The starting design was a 72-residue minibinder that rested its second and third helices against the nucleoside-triphosphatase H5T41_08580. All structures and effects on binding described here were computed, and none was measured.

Target sequence: MASDFKIKKNFLITGPPGIGKTTVITKVAKTLESECGGFYTTEVRIKGIRKGFKIITLDGMSGILADVSLCNAPKVGKYGVNLEDIERIAVASIEKAMITKKIVIIDEIGKMEVLSPSFRCAVIAALDSSKLVVGTIPEKGDPFFNKIREREDVEILVVSFNNRDDLPDFILQRLRKFLSADDQ

Starting binder sequence: SQEEENEALREAILEELRQLRELAARRGKDDSVIQAAVEALFRMANGDPPDEVILQSLVRMLPILREVIERQ

In silico complex, binder last:
């Protein structure tokens, strides 16, 4: 059957570290707060030195994504990755959002998170569903990222200093089209 | 065997999903959010062969869906 057209309902932001990807995502999530679930990540710094990353869910839970002090954990660069918190907090937030929300926030589909098979499965399930996905993804790395970038239902948005202040509204316009059609 | 256990779990999950879909319809809880959730969970459960990681995700998600349908 030849009806393979896929509507771009998944909006993934990419760009250099520190460019402001999380700020774009959190502005979108705050504007559509009641429609969104999932998680975002933030850096942890001590005296200006990055020591790790936290997971923060949209319903207020938090955990450790990675930290230099996690010596007995799998490593990405100098950071030990907290697989338990990825699964109990980040994956759980995706799973809950797929049940209770219209928009799933995933910041980030990243090198640390994909060490969890449960995380990989949750991301694919969300992308395959009728839910809207808004998230971030690295420009390169694990082949999993390329498979996601190549999906016909994914729109990749490259963040730059020139456009980052406009991207939240750009994404919101896209999401609102889906949300108002769903109301009809 | 693990394969036999996975298939039995998948069958139990599919039966629970069928019951939840019917329950949602009877309670008038078939709005677009719930319909999308049910469709997504059926798609996950019907993967072949059954994937243990996916099945465990479904085990975690089913109680959430039941609670949403039964609330109110």
């Amino acid at each position: 059957m030849a009806s393979d057209f896929k509507i771009k309902k998944n909006f993934l932001i990419t760009g250099p570290p520190g460019i402001g990807k999380t700020t774009v995502i959190t502005k979108v999530a705050k504007t559509l707060e009641s429609e969104c679930g999932g998680f975002y990540t933030t850096e942890v710094r001590i005296k200006g030195i990055r020591k790790g990353f936290k997971i923060i869910t949209l319903d207020g839970m938090s955990g450790i994504l990675a930290d230099v002090s996690l010596c007995n954990a799998p490593k990405v660069g100098k950071y030990g990755v907290n697989l338990e918190d990825i699964e109990r907090i980040a994956v759980a937030s995706i799973e809950k959002a797929m049940i209770t929300k219209k928009i799933v926030i995933i910041d980030e589909i990243g090198k640390m998170e994909v060490l969890s098979p449960s995380f990989r499965c949750a991301v694919i399930a969300a992308l395959d569903s009728s839910k809207l996905v808004v998230g971030t993804i690295p420009e390169k790395g694990d082949p999993f990222f390329n498979k996601i970038r190549e999906r016909e239902d994914v729109e990749i948005l490259v963040v730059s200093f020139n456009n980052r202040d406009d991207l939240p509204d750009f994404i919101l316009q896209r999401l609102r089209k889906f949300l108002s059609a769903d109301d009809q | 065997s693990q394969e036999e256990e996975n298939e039995a779990l998948r069958e139990a999950i599919l039966e629970e999903l069928r019951q939840l879909r019917e329950l949602a319809a009877r309670r008038g809880k078939d709005d677009s959010v719930i319909q999308a959730a049910v469709e997504a969970l059926f798609r996950m459960a019907n993967g072949d062969p059954p994937d243990e990681v996916i099945l465990q995700s479904l085990v975690r998600m089913l109680p959430i869906l039941r609670e949403v349908i039964e609330r109110q």

The binder's A37, L41, M61, I64 and L65 gathered around target I99. Binder M61 also lay against target E95 and M98, and I64 against target K96. Binder V53 covered target P117, S118 and C121, with I54 also on that cysteine and M44 on target A125.

Polar contacts bordered these patches. Binder S57 and R60 met target E95 with a hydrogen bond and a salt bridge, respectively. Binder R43 hydrogen-bonded to the backbone of target D128, and S32 to target D182. Binder V33 nestled against target T100 and K102 and made a backbone hydrogen bond to target K131. Each mutant was compared with the template, meaning the best design up to that point.

A37G was predicted to bind more tightly and became the template. The alanine, in helix 2, had pressed on target I99, whereas glycine only grazed target M98, I99 and K131. Binder V33 gained contact with target K101, while L41 lost its contact with target I99. Glycine usually costs helix stability, but removing the methyl group may have let this helix settle more comfortably against the target.

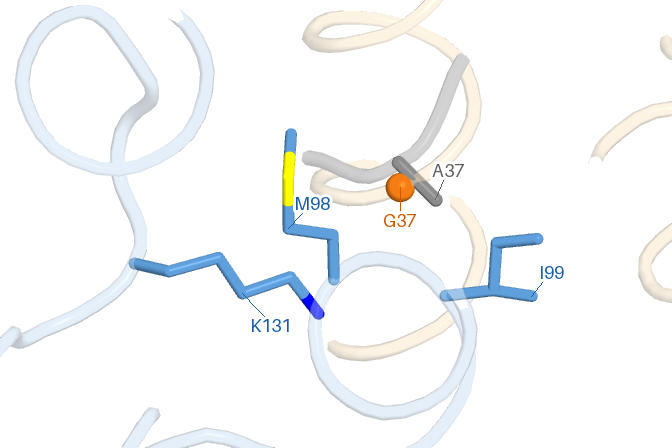
A37G beside target M98, I99 and K131, with the old side chain in gray, the new one in orange and target residues in blue. The close-ups each come from a single predicted structure, whose polar contacts are dashed; the text counts only contacts that most of the models share.

A36R+R43D ranked worse and was dropped. Where the alanine had skimmed target S130 and K131, R36 hydrogen-bonded to target S130 and formed a salt bridge with target D182. However, D43 lost the arginine's hold on target D128, including the backbone hydrogen bond. That loss may have outweighed the new bonds, though the two replacements were not tested separately.

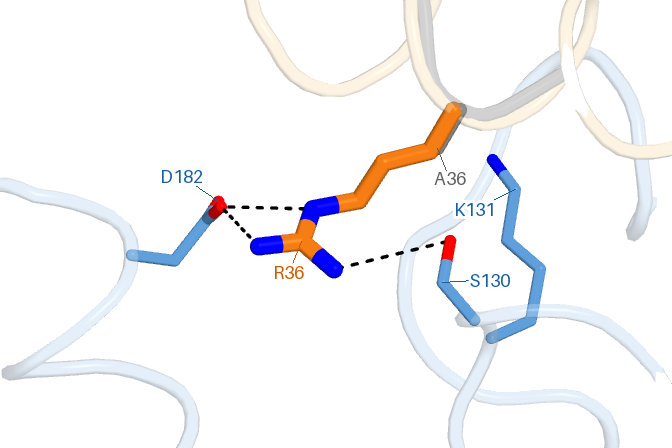
A36R with target S130, K131 and D182.

With S32Y+I64K, computed binding went down sharply, and no reliable bound arrangement emerged. In the template, S32 bonded to target D182 and I64 lay against target K96 and I99. A bulky ring may have fitted poorly in the serine's place, and lysine would have brought positive charge near target K96, but neither explanation could be checked.

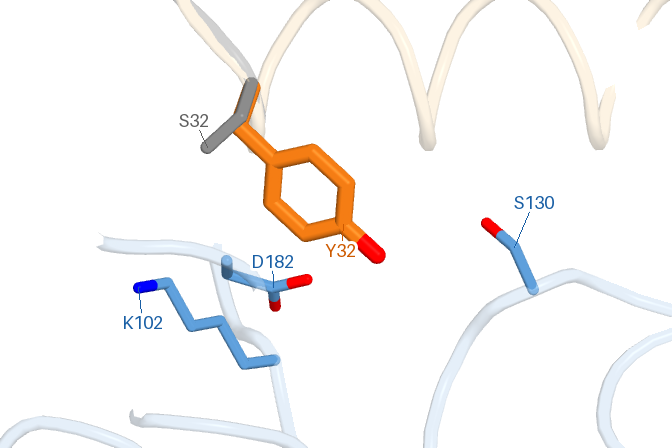
S32Y with target K102, S130 and D182.

S32P+M61L also ranked far worse and could not be placed on the target with confidence. Proline lacks the hydroxyl that serine offered target D182. Leucine is hydrophobic, but it is shorter and more branched than the methionine that had spanned target E95, M98 and I99. Either change could have been responsible.

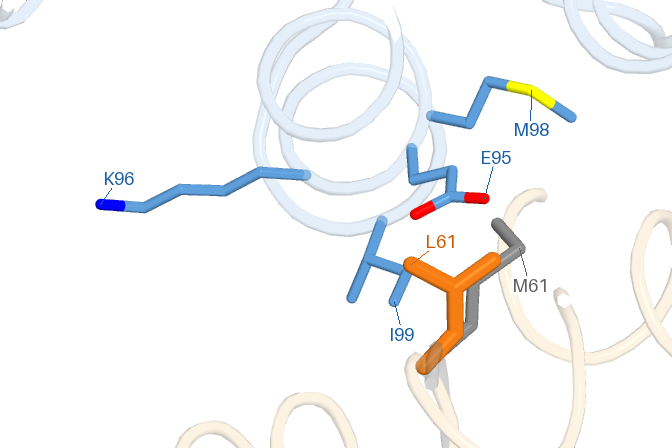
M61L laid onto the template's pose, with target E95, K96, M98 and I99.

S32D+E39R was predicted to bind more weakly, so the template stayed. The aspartate traded serine's hydrogen bond to target D182 for a close approach between negative charges. Binder position 39 only brushed target S130, whether it held glutamate or arginine. Repulsion at position 32 was therefore the more plausible cause.

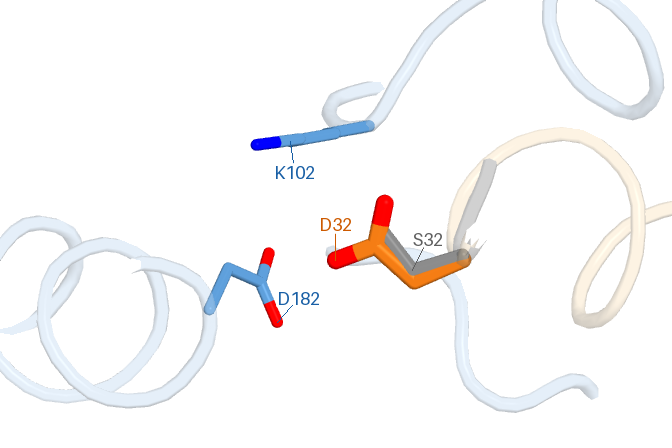
S32D with target K102 and D182.

V33E+V53L was expected to hurt binding considerably. Binder E33 kept the contact with target K102 and the backbone bond to target K131, but lost target T100 and K101 and brought its charge near target E35. In helix 3, L53 still covered target P117 and C121 but no longer S118. Both sites had lost packing, and charge repulsion probably added to the cost.

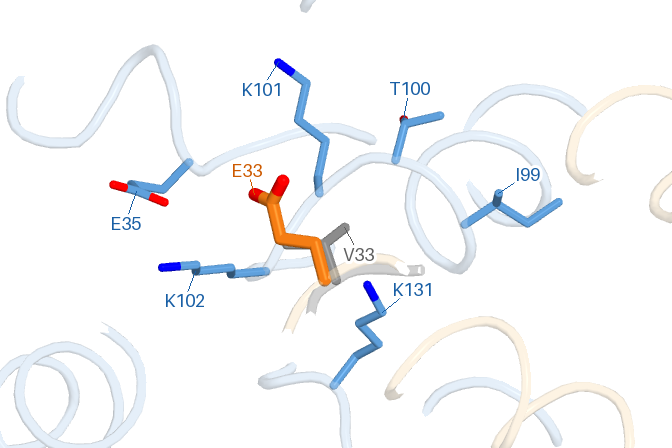
V33E among target E35, I99, T100, K101, K102 and K131.

S57D+I64L ranked far below the template and gave no trustworthy model of the complex. Binder S57 had hydrogen-bonded to target E95, which an aspartate would be expected to repel. Leucine preserved the hydrophobic character of position 64 but changed the shape presented to target K96 and I99. Their separate effects remained unknown.

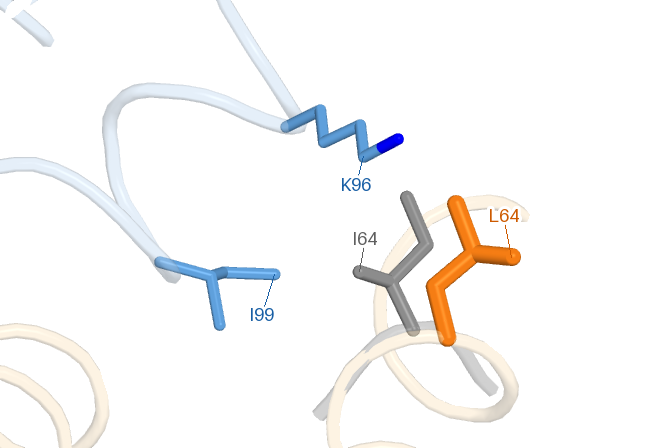
I64L laid onto the template's pose, with target K96 and I99.

For E15A+I54T+Q56A, computed binding went up, and all three replacements were carried forward. Binder positions 15 and 56 had no lasting contact with the target before or after. The smaller, more polar T54 stayed against target C121 as isoleucine had, and binder A36 now leaned on target K131. Alanine favors helices, which may have helped, but the contacts did not single out a cause.

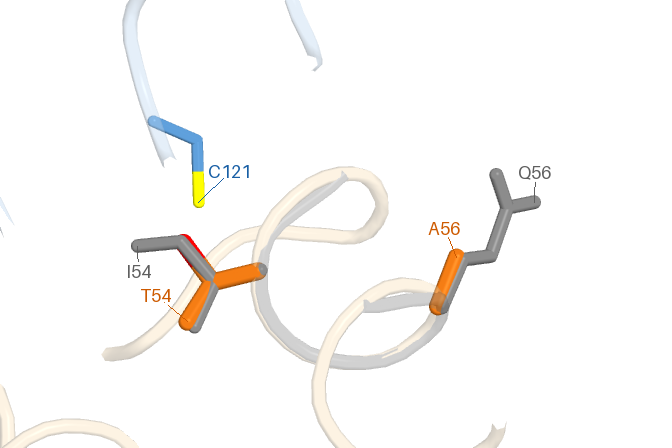
I54T and Q56A, with target C121.

G37N was predicted to bind much more weakly. Unlike the glycine, which had hardly touched the target, asparagine pressed on target I99 and hydrogen-bonded to its backbone. Meanwhile, binder S32 lost its bond to target D182, and V33 lost contact with target T100 and K101. Together with the earlier advantage of glycine over alanine, this suggested that a side chain here kept helix 2 from seating well. A new hydrogen bond can cost more than it brings if it displaces its neighbors.

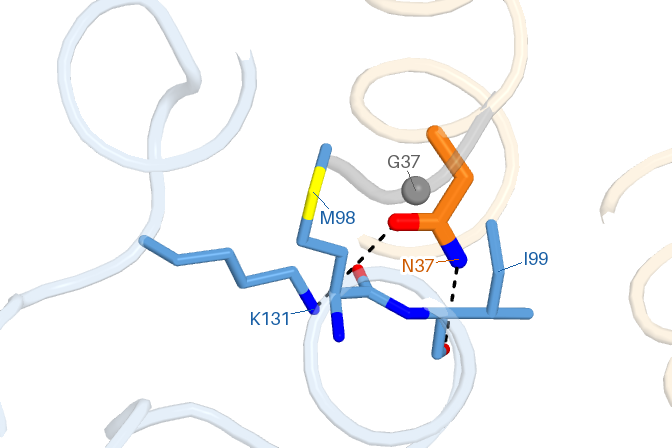
G37N with target M98, I99 and K131.

S32A+V33L+S57Q ranked far worse. Alanine gave up serine's hydrogen bond to target D182 and its contact with target Q184. Binder L33 retained target T100 and K101 but lost K102 and the backbone bond to K131. Binder Q57 still bonded to target E95 and also reached the target's S118 backbone, C121 and A122. Yet binder A36 came off target K131 and T54 came off target C121, suggesting that the larger side chains had disturbed the overall fit.

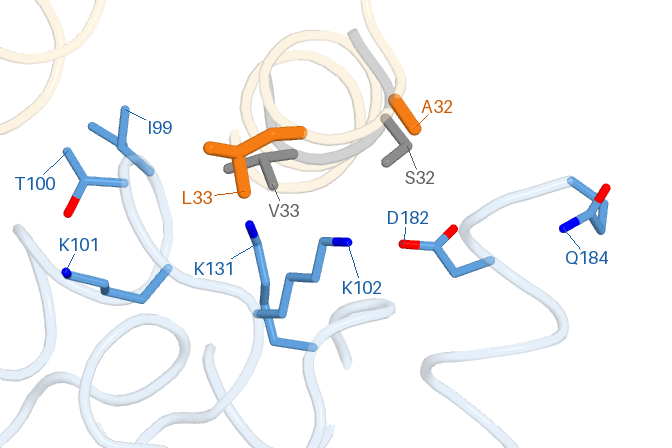
V33L and S32A with target I99, T100, K101, K102, K131, D182 and Q184.

Computed binding fell steeply with M44Y+I64V, and the binder's position became uncertain. A rigid tyrosine may have been too bulky where the flexible M44 had rested on target A125. Valine, a carbon smaller than isoleucine, may have covered target K96 and I99 less well. Without a dependable structure, both ideas remained conjecture.

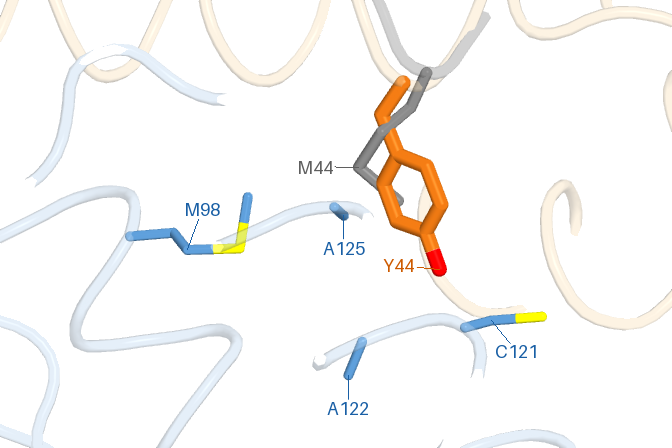
M44Y with target M98, C121, A122 and A125.

E11Q+Q19R was expected to help binding and became the template. Both positions lay in helix 1, and neither the old nor the new residues made sustained contact with the target. The pair made the binder less negative, which might have mattered at long range or within its own fold. The contacts offered no explanation.

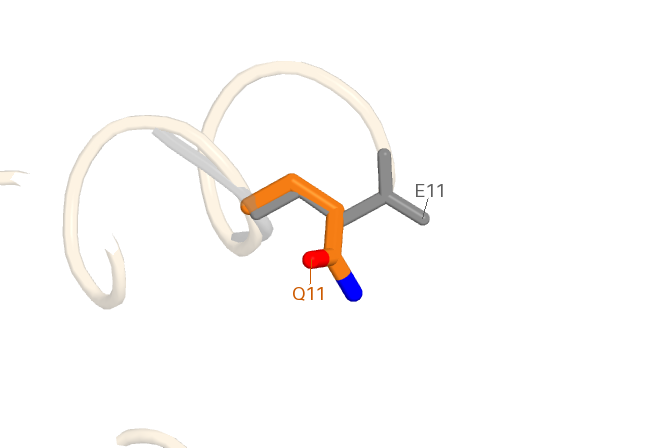
E11Q, with no target residue near enough to be drawn.

S32D+A36Y+R43N ranked worse and was set aside. In this template, S32 only grazed target K102 and D182, and the aspartate again put negative charge against D182. Binder Y36 extended the alanine's contact with target K131 to S130, and binder E39 gained a hydrogen bond to that serine. However, N43 scarcely reached target D128 and lost the arginine's backbone bond. As before, added contacts at position 36 had not rescued a mutant lacking R43.

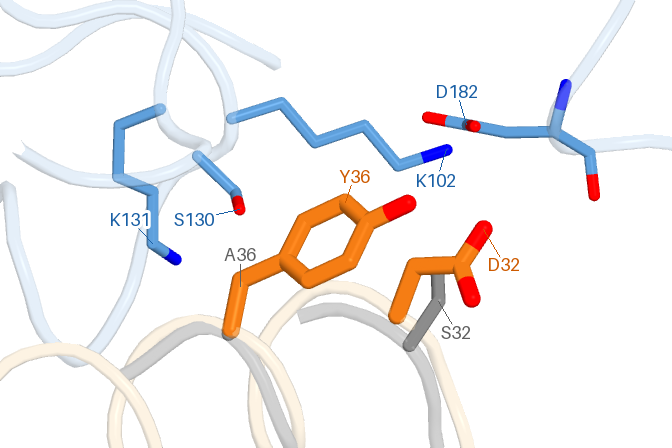
A36Y and S32D with target K102, S130, K131 and D182.

A12R+A36G was predicted to bind more tightly, and both replacements were kept. Binder position 12 stayed clear of the target with either residue. Glycine at position 36 exchanged the alanine's packing on target K131 for glancing contact with target M98, S130 and K131. Less bulk beside G37 may have eased the approach of helix 2, although the added charge of R12 could also have contributed.

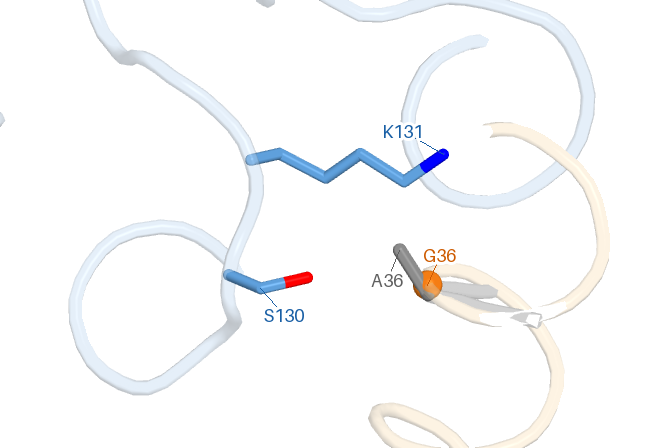
A36G with target S130 and K131.

With V33Y+S57N, computed binding went down by a wide margin. Tyrosine hydrogen-bonded to target E35 and kept the links to target K102 and K131, but lost the valine's packing on target T100 and K101. Asparagine maintained the bond to target E95, added bonds to target S118 and lay against target C121. Binder L41 regained target I99, while V53 lost target C121. The extra polar contacts apparently did not compensate for the altered packing.

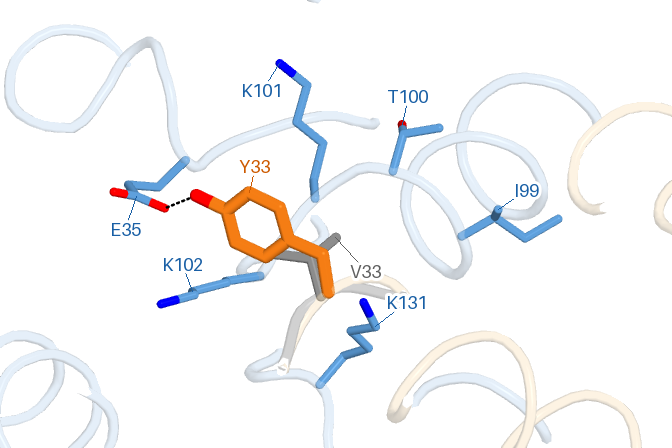
V33Y among target E35, I99, T100, K101, K102 and K131.

The best design overall carried E11Q+A12R+E15A+Q19R+A36G+A37G+I54T+Q56A. It ranked far better than the starting design, and its interface was predicted with confidence.

Final binder sequence: SQEEENEALRQRILAELRRLRELAARRGKDDSVIQGGVEALFRMANGDPPDEVTLASLVRMLPILREVIERQ

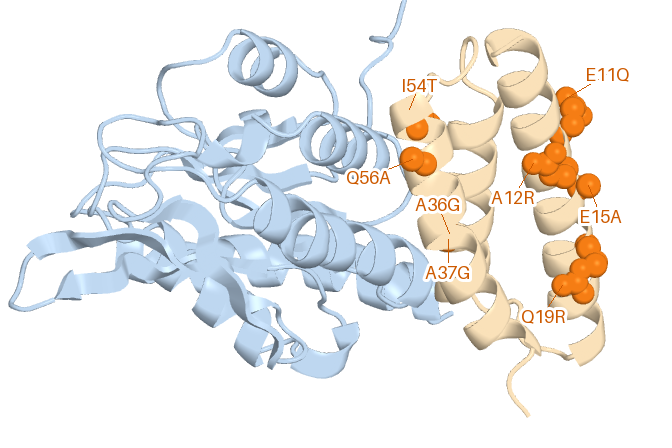
The final complex, with the target in pale blue, the binder in pale orange and side chains that differ from the start as orange spheres.

Against this target, the predictions favored a closely fitted hydrophobic center. Binder M61, I64 and L65 surrounded target I99, M44 rested on target A125, V53 covered target P117 and C121, and threonine sufficed at position 54. The compact V33 suited the target's T100–K102 stretch. Around the edges, the preferred designs kept small hydroxyl side chains at binder positions 32 and 57, facing target D182 and E95, and long arginines at 43 and 60, reaching target D128 and E95. Glycine was favored at binder position 37, the only site tested on its own, and with less certainty at 36.

The predictions argued against adding bulk at binder position 37, placing acidic residues near target E35, E95 or D182, and shortening R43. Every mutant that replaced binder V33, S57 or I64 ranked far worse, even with a conservative replacement, although each also carried other changes. Overall, the computed results favored preserving the existing fit over adding hydrogen bonds that disturbed it.